Researcher: The target is an ArnR1-like winged helix-turn-helix domain-containing protein from the TACK group, possibly just one domain of it, and the binder is a nanobody.

Target sequence: MNEESKIRRLLIALAGASGPVTVDYILLHSKLDNPQEFLEILEKRGLVKKIICSEWSPCMNPRYQLTSVEKVYEILAGNLSIKDLEKQSQV

Starting nanobody: QVQLVESGGGLVRTGGSLRLSCAASGSGLLVLGMKWYRQAPGLQREWIATIYNGARPKYASSVEGRFTGSRENEETVYLYLNNLEPEDTAVYYCEVLDVNANRFYWGQGTQVTVSS

How does the starting design sit?

Modeller: All structures and effects on binding here are model predictions, with no assay behind them. Numbering is sequential along each chain, not by an antibody scheme.

The nanobody covers a helical surface. In CDR1, L30 lies against the target's A15 and G16, and L32 against its A15 and Y73. The binder's K35 leans on Y73 and forms a salt bridge with E74. In CDR2, Y52 rests on the target's E70, Y73 and E74, hydrogen bonding to E74, while K58 pairs with E70.

In CDR3, L97 meets the target's Y73, L76 and A77, V99 meets I12 and L76, and F104 covers A77. The V99 backbone and N102 both hydrogen bond to the target's R8.

Researcher: Call the best design so far the parent, and compare each candidate with it. What does F104S do in CDR3?

Modeller: Predicted binding is about the same, so the parent stays. Serine gives up the ring's contact with the target's A77 and finds no lasting replacement, suggesting that contact contributes little.

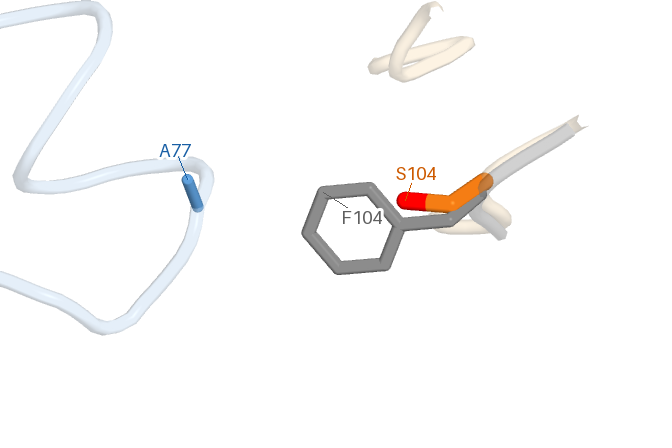
F104S near the target's A77, with the old side chain gray, the new one orange and target residues blue. Here and below, any dashes link polar atoms that lie close in one sampled model; the description keeps to bonds found in a majority of the models.

Researcher: What about V99W, in the same loop?

Modeller: It is computed to be strongly unfavorable and is dropped. Valine fits against the target's I12 and L76 while its backbone bonds to R8. With tryptophan the complex cannot be placed reliably, so crowding by the large ring is only an inference.

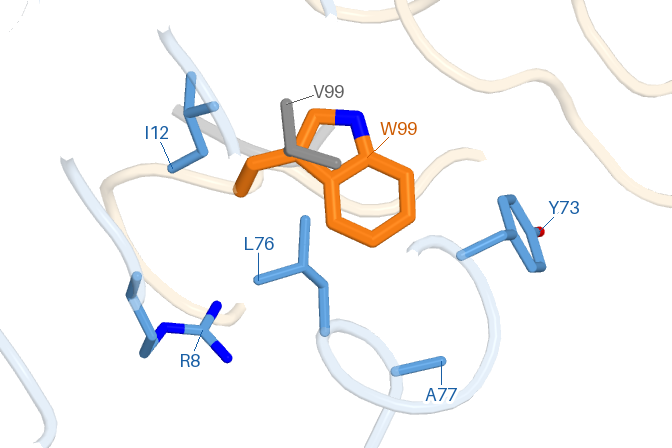
V99W with the target's R8, I12, Y73, L76 and A77.

Researcher: And L30P+K35Q in CDR1?

Modeller: Predicted binding is much weaker, and the parent stands. No dependable arrangement emerges. Glutamine cannot keep lysine's salt bridge to the target's E74, and proline constrains the backbone where leucine meets A15 and G16. Either could be responsible.

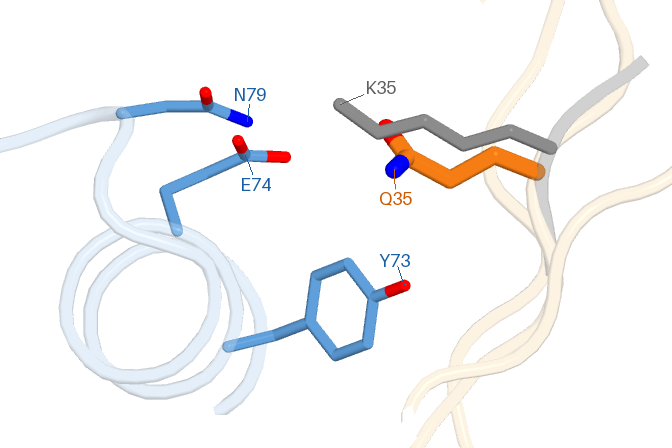
K35Q with the target's Y73, E74 and N79.

Researcher: How does L30K+L32E+G33L fare?

Modeller: That combination is computed to be very unfavorable and is discarded. Charges replace the leucines covering the target's A15, G16 and Y73, and bulk arrives where glycine just brushes Y73. Burying charge on a nonpolar surface is usually costly, but the binding mode is too uncertain to assign a cause.

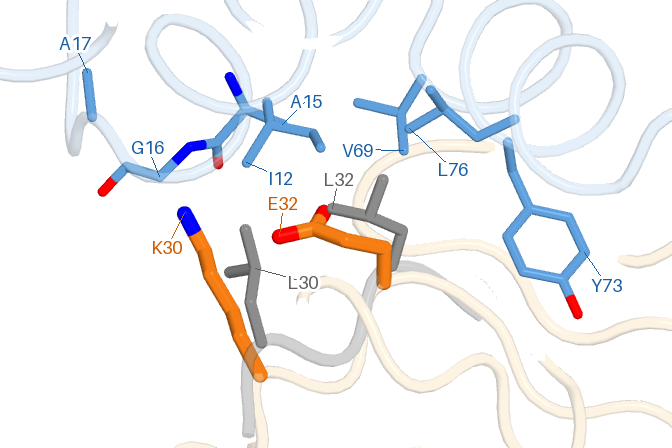
L32E and L30K laid onto the earlier design's pose, near the target's A15, G16 and Y73.

Researcher: What happens with T50S in CDR2 together with two CDR3 mutations, T50S+L97Y+F104K?

Modeller: Predicted binding is stronger, and this becomes the parent. Y97 keeps leucine's contacts with the target's Y73, L76 and A77, and adds hydrogen bonds to R8 and the L76 backbone. Tyrosine suits such a spot, offering a ring for the nonpolar surface and a hydroxyl for nearby polar groups.

S50 loses threonine's faint contact with the target's Y73 and E74, K104 only grazes A77 and N79, and the binder's L32 now reaches V69. Y97 is the likeliest contributor, though the mutations are not separated.

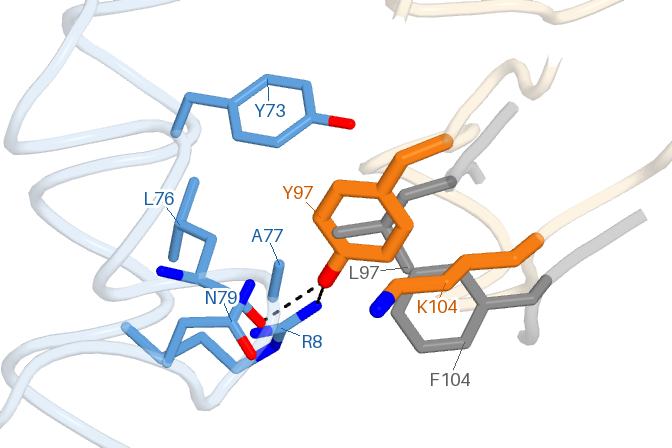
L97Y and F104K with the target's R8, Y73, L76, A77 and N79.

Researcher: From that parent, what does Y52D+Y97N give?

Modeller: Much weaker predicted binding, so both tyrosines stay. The model settles on no clear complex. Aspartate would put negative charge beside the target's E70 and E74, and asparagine is probably too short to span Y73, L76 and A77 while reaching R8.

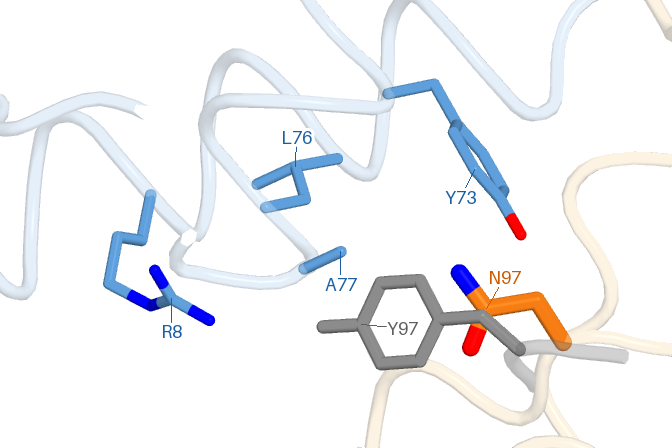
Y97N with the target's R8, Y73, L76 and A77.

Researcher: What about N53M+V99L+N102P, across CDR2 and CDR3?

Modeller: This is computed to be highly unfavorable and is not kept. The binder's N53 only skims the target's V69, but V99 and N102 both hold R8. Proline lacks asparagine's amide and may bend the loop, while leucine changes the shape presented to I12 and L76. Without a trustworthy structure, these remain guesses.

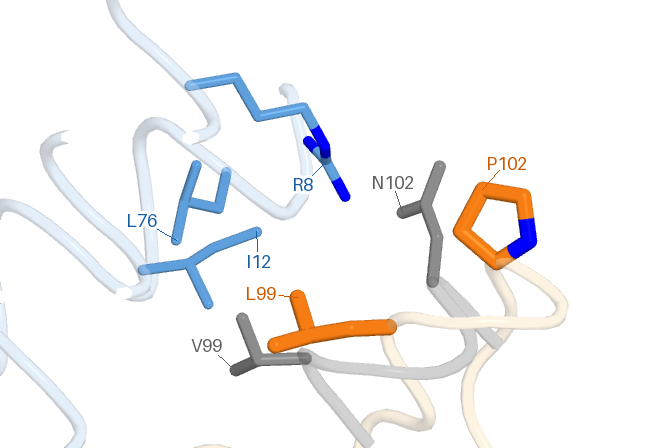
V99L and N102P with the target's R8, I12 and L76.

Researcher: And Y97F+V99L+K104Q, all in CDR3?

Modeller: Predicted binding is far weaker, leaving the parent in place. The nanobody's placement is unresolved. Phenylalanine lacks the hydroxyl that lets Y97 bond to the target's R8 and L76 backbone, while glutamine alters only a marginal contact. V99L also appears in the previous candidate, which makes it suspect without isolating it.

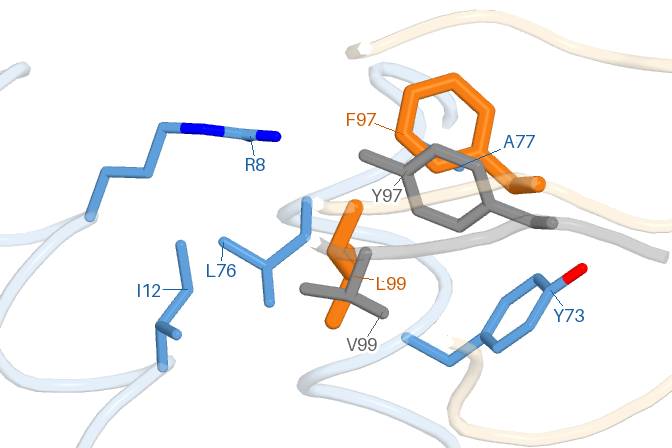
Y97F and V99L with the target's R8, I12, Y73, L76 and A77.

Researcher: What does R56Q do in CDR2?

Modeller: It is computed to be roughly neutral, and the parent keeps R56. Neither side chain engages the target consistently, so this charge seems to matter little.

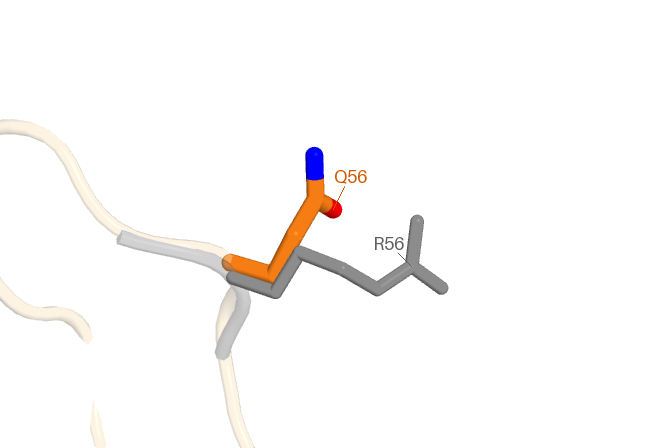
R56Q, with no target residue close enough to be drawn.

Researcher: How about N102Q in CDR3?

Modeller: Predicted binding is much weaker, so asparagine stays. Glutamine still hydrogen bonds to the target's R8, but now rests against I12 instead of R8. The binder's L32 gains contact with V72, while the V99 backbone loses its bond to R8. One extra methylene apparently disturbs the geometry around that arginine.

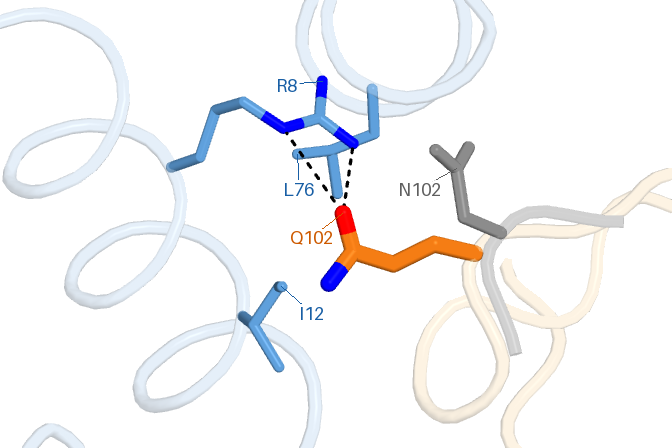
N102Q with the target's R8, I12 and L76.

Researcher: And L32W in CDR1?

Modeller: It is computed to be strongly unfavorable and is set aside. Leucine nestles among the target's A15, V69 and Y73. Tryptophan yields no convincing complex, plausibly because it overfills that space between helices.

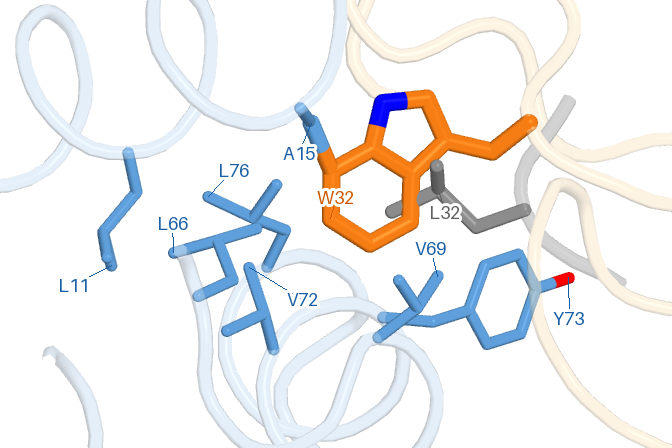
L32W among target residues including A15, V69, V72 and Y73.

Researcher: What about L30N+L32D?

Modeller: Here predicted binding is far weaker, and the leucines remain. No reliable placement is found. Short polar side chains would cover the target's A15, G16, V69 and Y73 poorly, and would shed water with little in return. That fits the earlier charged replacements, though position 30 never changes alone.

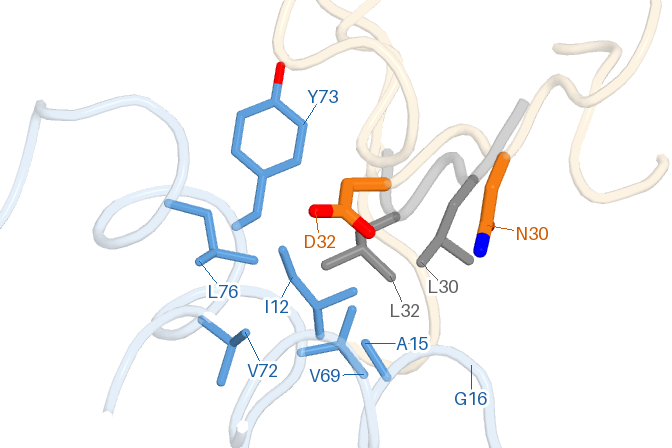
L32D and L30N laid onto the earlier design's pose, near the target's A15, G16, V69 and Y73.

Researcher: What comes of K104Y in CDR3?

Modeller: The mutation is computed to be very unfavorable, so lysine stays. Tyrosine replaces light contact with the target's A77 and N79 by a hydrogen bond to the A77 backbone. The contacts don't explain the loss, and the starting design accommodates a ring here.

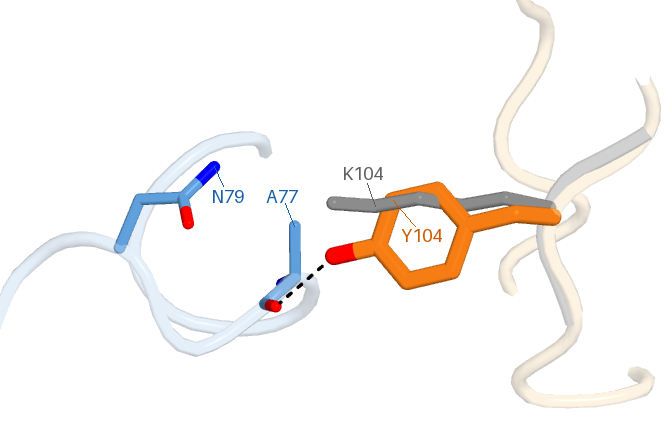
K104Y with the target's A77 and N79.

Researcher: How does G54S+A55G in CDR2 compare?

Modeller: Predicted binding is stronger, making it the new parent. Neither original residue holds a persistent target contact. Now S54 brushes the target's V69, and G55 still makes none. Moving the flexible glycine may suit the loop's turn, but the contacts explain little.

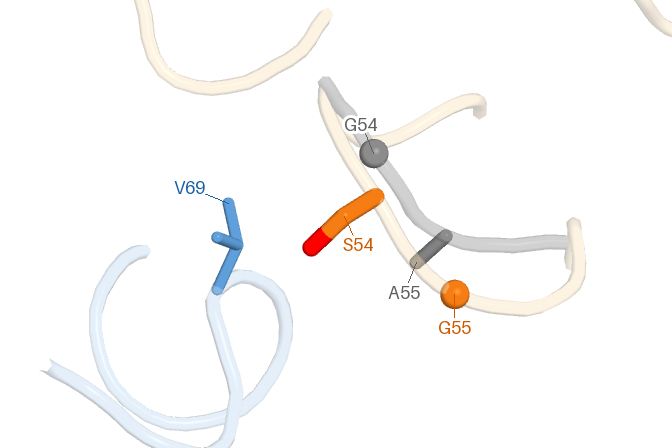
G54S and A55G with the target's V69.

Researcher: And N100R in CDR3?

Modeller: It is computed to be favorable and is carried into the parent. Asparagine just touches the target's I12, and the longer arginine skims both I12 and G16. Extra reach may help, but no salt bridge appears, and such light contact leaves the reason uncertain.

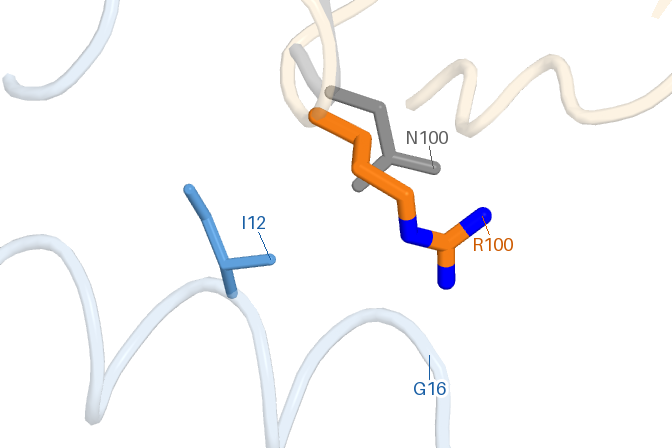
N100R with the target's I12 and G16.

Researcher: What does G33A do in CDR1?

Modeller: Predicted binding is weaker, so glycine stays. Alanine presses on the target's Y73, which glycine hardly touches. The binder's V99 picks up contact with I12, but L32 loses the contact with V72 that it has in this parent. The added methyl may nudge CDR1 out of its best fit.

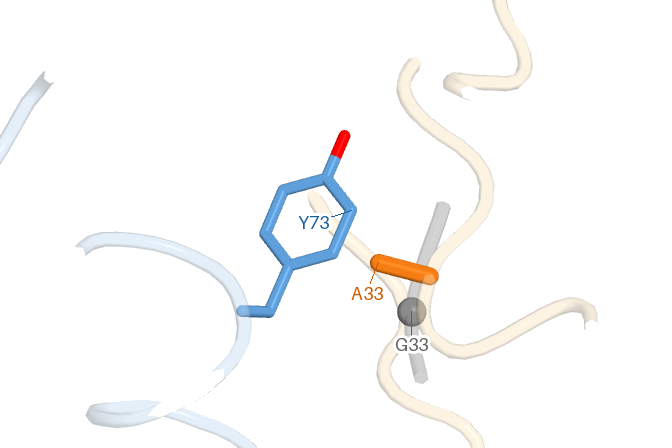
G33A with the target's Y73.

Researcher: What about Y52F+Y97M?

Modeller: The pair is computed to be strongly unfavorable and is rejected. F52 still lies against the target's E70 and Y73, and M97 against Y73, L76 and A77. However, the hydrogen bonds to E74, R8 and the L76 backbone disappear, and the binder's L32 leaves V72. This suggests the tyrosine hydroxyls matter, without showing which matters more.

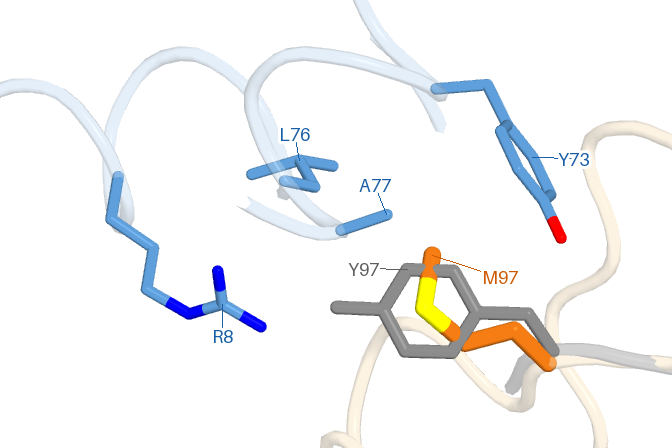
Y97M with the target's R8, Y73, L76 and A77.

Researcher: And Y97W+R100S?

Modeller: Predicted binding is much weaker, and the parent is unchanged. W97 covers the target's Y73, L76 and A77 without tyrosine's hydrogen bonds, and S100 falls out of contact. The binder's V99 loses its backbone bond to R8 and trades L76 for I12, while L32 loses V72. The larger ring may displace CDR3, but losing arginine could also contribute.

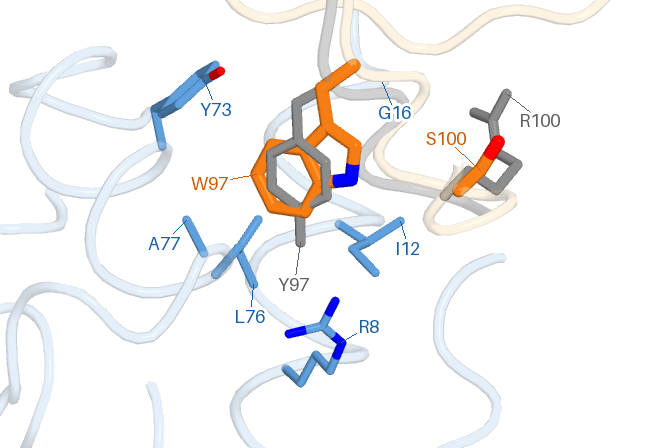
Y97W and R100S with the target's R8, I12, G16, Y73, L76 and A77.

Researcher: Which design comes out best overall?

Modeller: The one carrying T50S+G54S+A55G+L97Y+N100R+F104K. Its predicted binding is much stronger than the starting design's, and its interface is modelled with confidence.

Final nanobody: QVQLVESGGGLVRTGGSLRLSCAASGSGLLVLGMKWYRQAPGLQREWIASIYNSGRPKYASSVEGRFTGSRENEETVYLYLNNLEPEDTAVYYCEVYDVRANRKYWGQGTQVTVSS

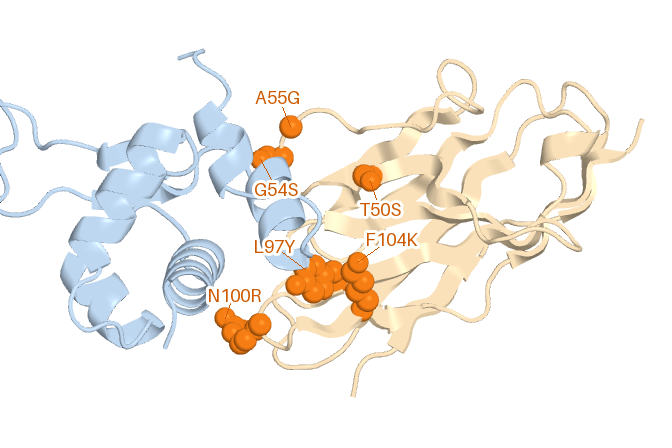
The final complex, with the target pale blue, the binder pale orange and side chains that differ from the start as orange spheres.

Researcher: So what does this target want from a binder?

Modeller: The predictions favor a close nonpolar fit bordered by well-placed polar bonds. The binder's L30 and L32 supply moderate hydrophobic side chains for the target's A15, G16, V69, V72 and Y73, with glycine preferred at binder position 33. The target's acidic E70 and E74 are met by K58 and K35, and by the ring and hydroxyl of Y52.

In CDR3, they favor tyrosine at 97, covering the target's Y73, L76 and A77 while bonding to R8 and the L76 backbone. Compact V99 and short, polar N102 complete the hold on R8. At the edges, R100 and the S54 and G55 pair are favored for less clear reasons.

They disfavor tryptophan at binder positions 32 and 99, glutamine at 102 and tyrosine at 104. Combined mutations also argue against polar replacements for the CDR1 leucines and against giving up the tyrosine hydroxyls. An added contact is not enough on its own, especially when it unsettles those around it.